# Nanobody mutations against a cyclic nucleotide-binding domain-containing protein

The target was a cyclic nucleotide-binding domain-containing protein from Betaproteobacteria.

Target sequence: MWILSLLKPDPPLASHFMPGKIHHVPAGCALFEEGDAGDTMYILTHGSAEISSPARAVEPLGPGAIVGELSLVAPGPRPATVKARQDCEFVAVDARSFQDIVRDNPAFALEVMRSLARRLPATPQG

Starting nanobody, numbered sequentially: QVQLVESGGGLVQVGGSLRLSCVVSGSSLPFGLRGWYRQAPGKRREMVADITFGGSANYAGSVKGRFTISRDNAKKTSYLQMNNVKPEDTGVYYCRLGFASDYWGQGTQVTVSS

Here is the predicted structure of the unmutated complex.
Amino acid sequence: MWILSLLKPDPPLASHFMPGKIHHVPAGCALFEEGDAGDTMYILTHGSAEISSPARAVEPLGPGAIVGELSLVAPGPRPATVKARQDCEFVAVDARSFQDIVRDNPAFALEVMRSLARRLPATPQG
Amino acid sequence: QVQLVESGGGLVQVGGSLRLSCVVSGSSLPFGLRGWYRQAPGKRREMVADITFGGSANYAGSVKGRFTISRDNAKKTSYLQMNNVKPEDTGVYYCRLGFASDYWGQGTQVTVSS
Repeated sequence: MWILSLLKPDPPLASHFMPGKIHHVPAGCALFEEGDAGDTMYILTHGSAEISSPARAVEPLGPGAIVGELSLVAPGPRPATVKARQDCEFVAVDARSFQDIVRDNPAFALEVMRSLARRLPATPQG
Repeated sequence: QVQLVESGGGLVQVGGSLRLSCVVSGSSLPFGLRGWYRQAPGKRREMVADITFGGSANYAGSVKGRFTISRDNAKKTSYLQMNNVKPEDTGVYYCRLGFASDYWGQGTQVTVSS
């Protein structure tokens, strides 16, 4: 248990969302770009976006899409760009938040693994 | 399996208030768009309100200022607070969860009487 989590009690949940985990990205702006350092994944919760990389054609993204999951597992440069097509809301999920979500929702781990599997490169770069 | 169960419907007098609740059960993630729709007899289902995980709410023009949508993500519950109700608010109210798939409740009747 992190000492910082003990020092900042959660607000009442009845009408609150967890501030600081919500990322708003205006239309035309990038959530992140290929090559950016990263260790956090995101879930698209509102709006529409697209993901692209040199190895893959542009893939449209709707609410429910998981992005950046590789960098969550293996922190490092982003392998793709995620750009908002319209104003978007994303939930940021760092490694600690991921563990908390999985503890309460074990099926979430499978959803992340499916997203990873769908986005694996067909051939590793040599 | 994901199930949505509405509650709180019933008879309410014109100008009164009613709060609808929608609980999601099953292995659903809390991140989906939560919505409320309604259908009067002989009419098409129409959007009443929806709210994102981050709390951005949207309302039909006919209910703006009178109805408030909210959500409690820990309880997997959304709420529709209906204030100053009018006869045209009568109908079956359905909750919606939209994430990877759309899920709908079975509906709860709201009847506004004079």

All structures and binding outcomes here were computed, and none was tested experimentally.

## 1. Positions 52, 53 and 56

Mutating T to L at position 52, F to H at 53 and S to R at 56 reduced predicted binding. In the incumbent's CDR2, T52 hydrogen-bonded to target E89, while F53 lay against target F17, I22, T45 and V91. The variant could not be placed reliably, perhaps because it lost a hydroxyl and a hydrophobic ring.

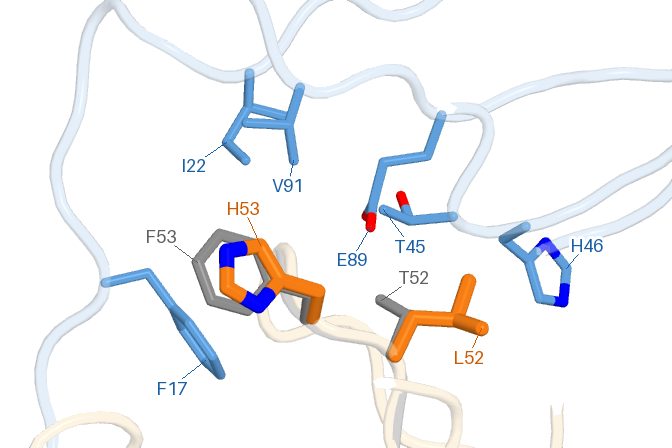
Mutations at 52 and 53 overlaid on the incumbent's pose near target E89 and V91, with old side chains gray, new ones orange and target residues blue. The close-ups each come from a single predicted structure, whose polar contacts are dashed; some don't hold up in repeat predictions, and the text doesn't count them.

## 2. Positions 33, 52, 54 and 55

Together, L to K at position 33, T to Y at 52, G to L at 54 and G to E at 55 were predicted to weaken binding. The pose became uncertain. Binder T52 and the G54 backbone had both hydrogen-bonded to target E89, an arrangement that bulkier residues may have crowded.

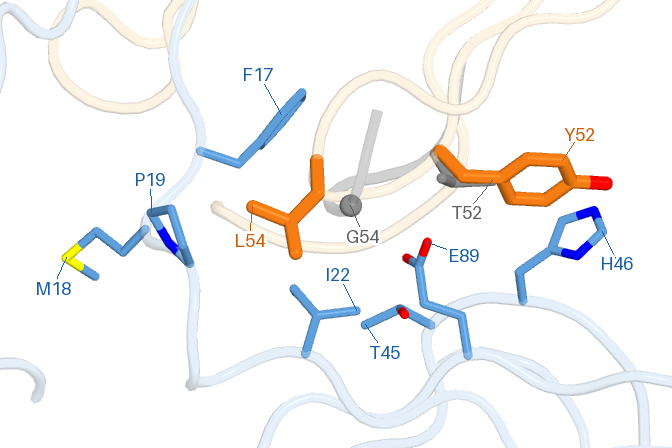
Mutations at 52 and 54 overlaid on the incumbent's pose near target T45, H46 and E89.

## 3. Position 55

G to I at position 55 was predicted to be damaging. Binder G55 had no consistent target contact, so lost contacts did not explain the unresolved pose. CDR2 may have needed glycine's backbone flexibility here.

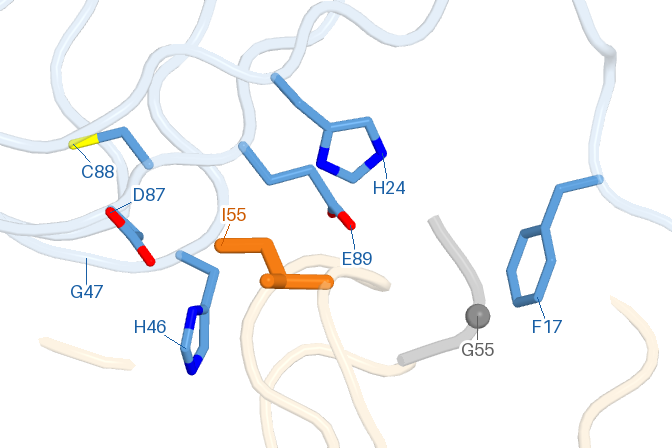
Isoleucine 55 overlaid on the incumbent's pose near target H24, H46 and E89.

## 4. Positions 52, 58, 98 and 100

Predicted affinity decreased with T to S at position 52, N to D at 58, G to V at 98 and A to G at 100. Of these binder residues, only T52 had made substantial contact, with target H46 and E89. No dependable pose emerged, and the cause was unclear.

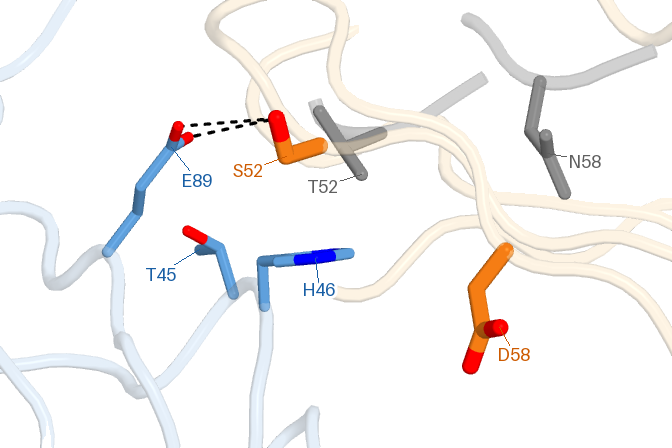
Mutations at 52 and 58, shown with target T45, H46 and E89.

## 5. Position 31

F to Q at position 31 was predicted to diminish binding. This CDR1 phenylalanine had rested on target I43, V91 and I101. Polar glutamine probably suited that hydrophobic surface poorly, and the variant had no well-defined pose.

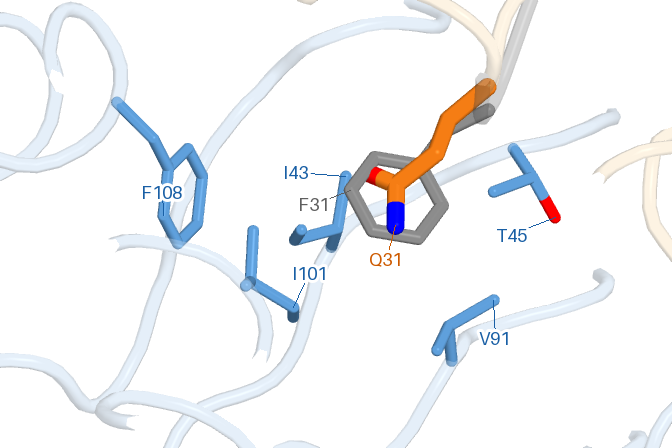
Glutamine 31 overlaid on the incumbent's pose near target I43, V91 and I101.

## 6. Positions 31, 51, 55 and 56

F to Y at position 31, I to F at 51, G to E at 55 and S to D at 56 reduced predicted binding and left the pose uncertain. Binder S56 had grazed target E89, so new acidic residues nearby may have been repelled. Losing G55 was another possible cause.

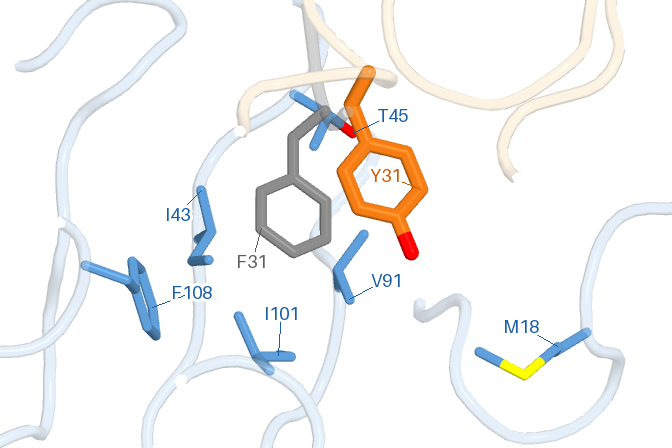
Tyrosine 31 overlaid on the incumbent's pose near target I43, V91 and I101.

## 7. Positions 28, 99 and 100

A variant with S to N at position 28, F to S at 99 and A to S at 100 was predicted to weaken binding. Binder S28 and A100 had been marginal, but F99 in CDR3 had covered target I43 and G64. Removing its ring may explain why no convincing pose remained.

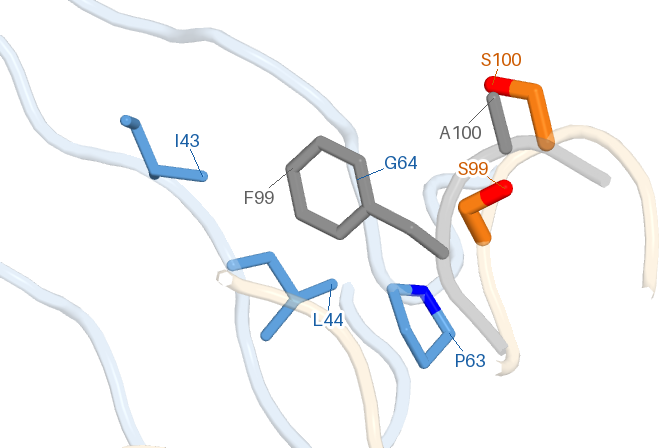
Serines 99 and 100 overlaid on the incumbent's pose near target I43, P63 and G64.

## 8. Position 53

F to P at position 53 decreased predicted affinity. Proline offered less surface than the phenylalanine that had spanned target F17, I22, T45 and V91, a plausible reason for the unreliable pose in this background.

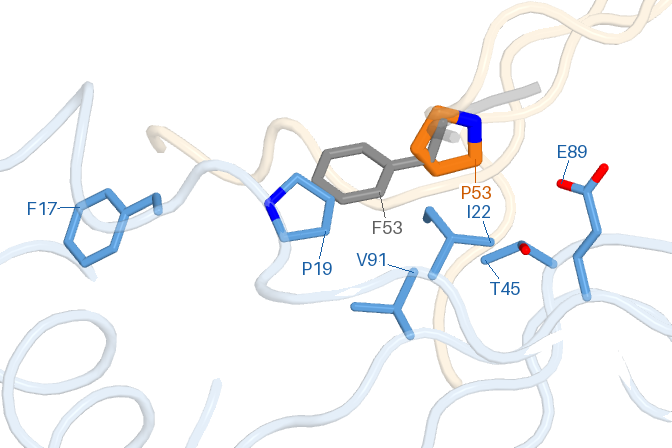
Proline replacing phenylalanine at 53, with target F17, I22, T45 and V91.

## 9. Positions 26, 30, 53 and 56

G to N at position 26, P to I at 30, F to P at 53 and S to Y at 56 were predicted to boost binding greatly, making this variant the incumbent.

The pose shifted. Binder P53 retained target T45 and V91, while Y56 lay against target H46 and E89, and T52 left H46. Binder I30 and framework N73 reached target M18, and N26 brushed target D104. Binder L29 and F99 gained target I101 and F108, respectively. Since P53 alone had been unfavorable, its companions apparently compensated for it or changed what the position needed.

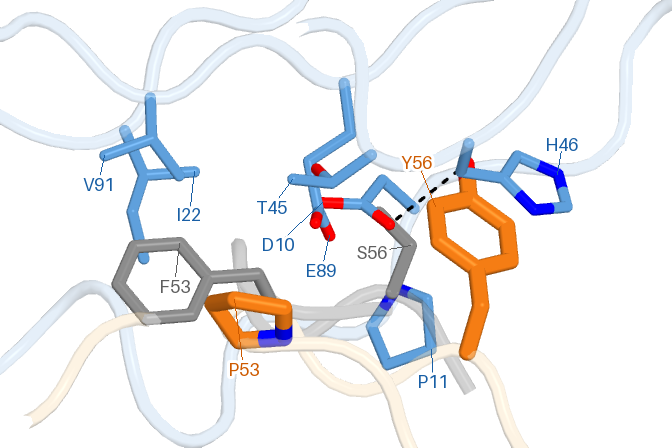
Proline 53 and tyrosine 56, with target T45, H46, E89 and V91.

## 10. Positions 31, 54, 101 and 103

Predicted binding was sharply reduced by F to L at position 31, G to H at 54, S to W at 101 and Y to S at 103. No trustworthy pose remained. Histidine may have crowded the binder's backbone bond to target E89, though binder F31, which had touched target V91, also lost its ring.

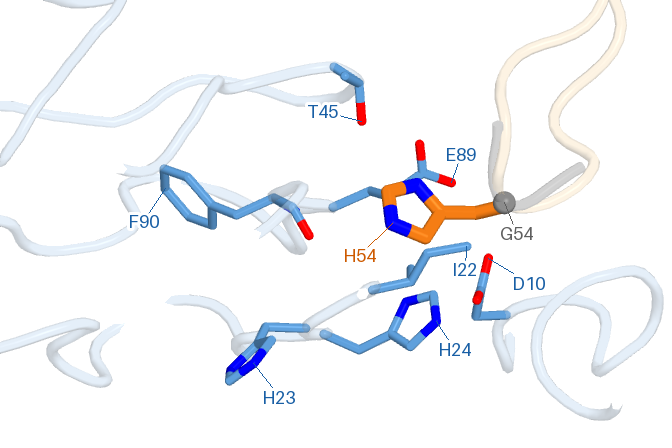
Histidine 54 overlaid on the incumbent's pose near target I22, H24 and E89.

## 11. Positions 30, 53, 56 and 101

I to G at position 30, P to Y at 53, Y to S at 56 and S to T at 101 were predicted to be very damaging. The first three altered residues touching target M18, T45, V91, H46 and E89. With the pose unresolved, no single mutation could be blamed.

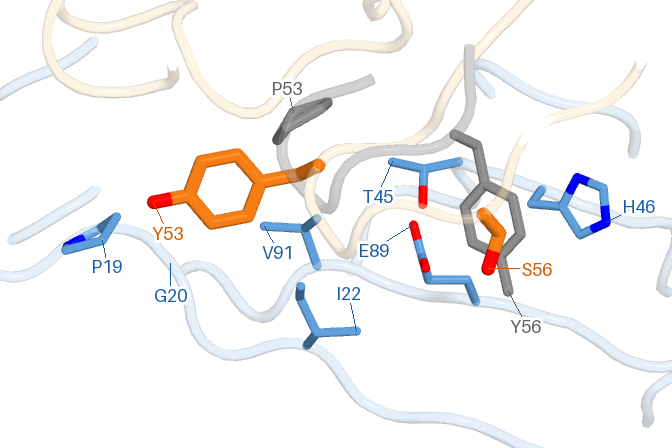
Tyrosine 53 and serine 56, with target T45, H46, E89 and V91.

## 12. Positions 31, 56 and 103

Predicted affinity decreased after mutating F to Y at position 31, Y to R at 56 and Y to L at 103. In a shifted pose, binder Y31 kept target V91, gained I101 and hydrogen-bonded to S97. Binder R56 hydrogen-bonded to target H46 but no longer rested on E89, while L103 lost faint contacts with target D104 and N105. New hydrogen bonds did not guarantee a better prediction.

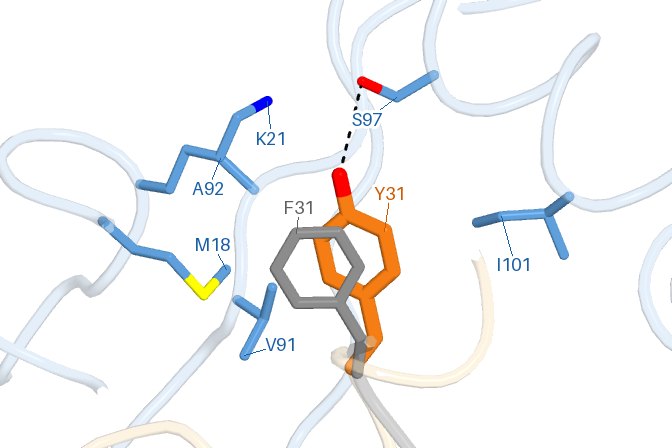
Tyrosine 31, with target V91, S97 and I101.

## 13. Positions 52, 98 and 101

T to S at position 52, G to V at 98 and S to T at 101 were predicted to strengthen binding, and all were carried forward.

Binder S52 kept the hydrogen bond to target E89 and met T45. As the pose shifted, binder V98 skimmed target G64, T101 settled against target A107 and E111, F99 gained target V91 and V93, and A100 reached target I66. Broader CDR3 packing may have outweighed binder I30 and N73 leaving target M18. Each mutation had appeared in an unfavorable variant, so context evidently mattered.

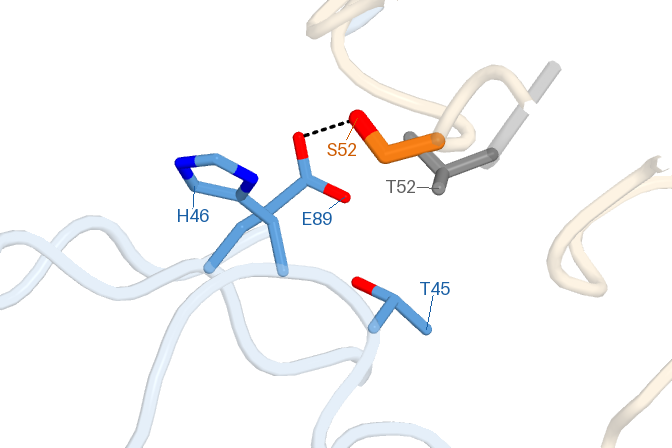
Serine 52, with target T45, H46 and E89.

## 14. Positions 54, 56 and 100

G to Y at position 54, Y to H at 56 and A to H at 100 were predicted to diminish binding severely. The binder could not be positioned with confidence. Binder G54 had bonded to target E89 and A100 had nestled against target I66 and F108, so rings may have overfilled either site.

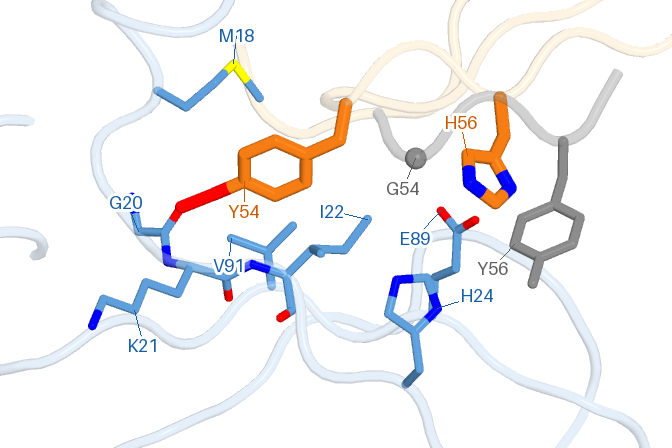
Tyrosine 54 and histidine 56, with target I22, H24 and E89.

## 15. Positions 26, 31, 53 and 54

Predicted binding was essentially unchanged by N to G at position 26, F to Y at 31, P to N at 53 and G to A at 54, so the incumbent stayed.

Binder Y31 traded target M18 for K21, I22 and V91. Binder N53 hydrogen-bonded to target T45 and E89 but left V91, and S28 bonded to target D104. Polar gains perhaps balanced lost packing. Binder A54 preserved the backbone bond to target E89, suggesting room for a methyl group.

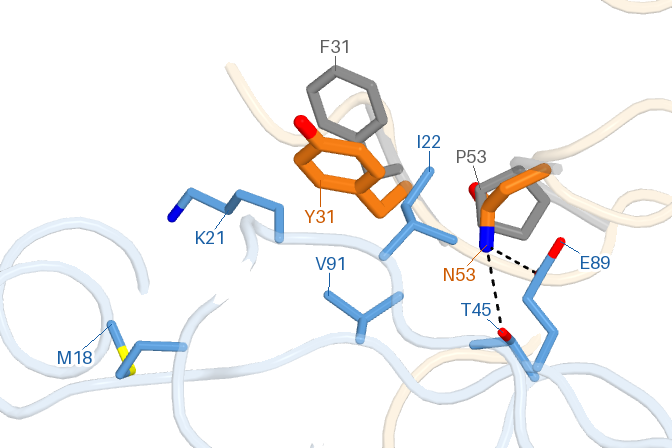
Asparagine 53 and tyrosine 31, with target K21, I22, T45, E89 and V91.

## 16. Position 29

L to N at position 29 increased predicted affinity, and this variant became the incumbent. Leucine had only grazed target I101 and N105. Asparagine hydrogen-bonded to target S97 and D100 while fitting against I101, so its amide probably suited this partly polar helix better. Binder I30 also reached target I101, and N26 gained a backbone hydrogen bond with target N105.

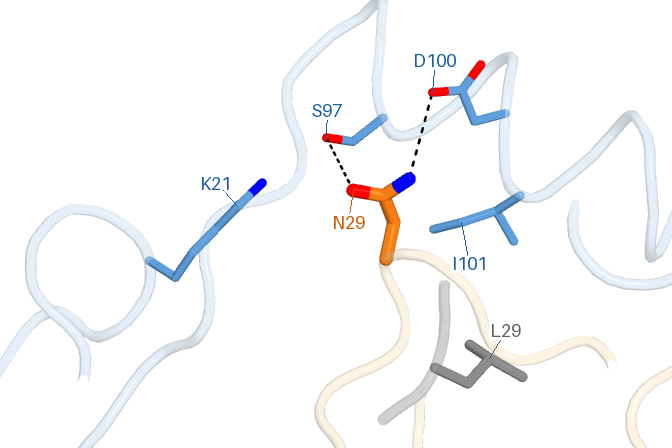
Asparagine 29 near target S97, D100 and I101, with the previous binder overlaid on the new pose.

## 17. Position 56

Y to S at position 56 was predicted to be tolerated, with no clear gain, and the incumbent was retained. Both residues lay against target H46, suggesting that the ring was dispensable in this background.

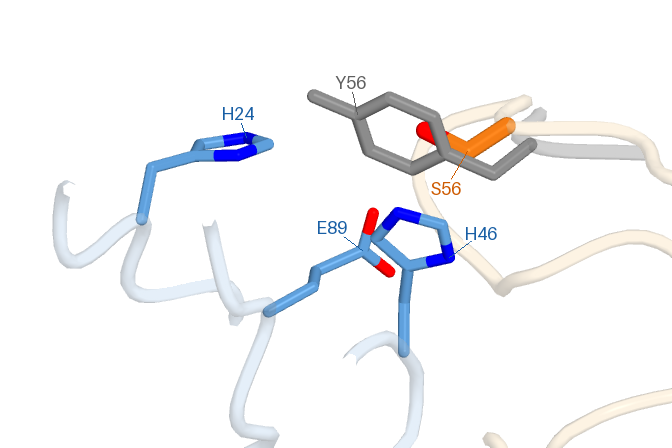
Serine 56, with target H24, H46 and E89.

## What the predictions favor

The best design was variant 16, which combined the mutations of variants 9, 13 and 16. Its modelled interface was confident, and its predicted binding was far better than the starting nanobody's.

Final sequence: QVQLVESGGGLVQVGGSLRLSCVVSNSSNIFGLRGWYRQAPGKRREMVADISPGGYANYAGSVKGRFTISRDNAKKTSYLQMNNVKPEDTGVYYCRLVFATDYWGQGTQVTVSS

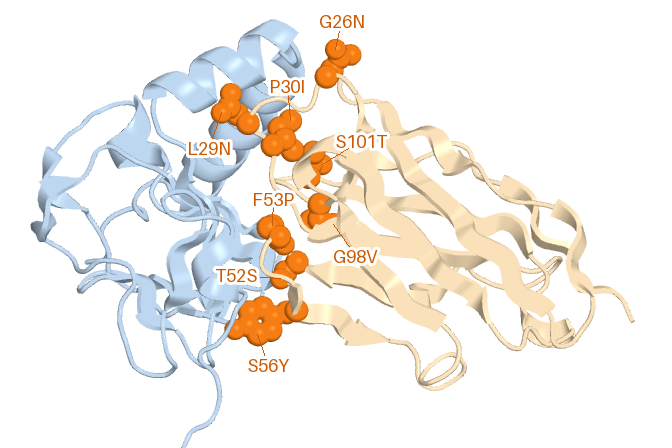
The final complex, with the target pale blue, the binder pale orange and mutated side chains as orange spheres.

The predictions favored aromatic residues at binder positions 31 and 99. F31 met target M18, K21 and V91, while F99 covered target I43, V91, V93 and F108. Beside it, small A100 fitted against target I66 and F108 and bonded backbone to backbone with G64, and T101 rested on target E111.

Target E89 was best served by a small hydroxyl residue at binder position 52 and an accessible backbone at 54, with glycine or alanine. Binder P53 covered target T45 and V91 but was favored only alongside other mutations, and position 56 accepted tyrosine or serine against target H46. In CDR1, asparagine was preferred at 29, facing target S97 and D100, with I30 against target I101.

The predictions disfavored glutamine at binder position 31 and isoleucine at 55. Bulky residues at 52, 54 or 100 and serine at 99 also looked worth avoiding, although they were tried only in combinations.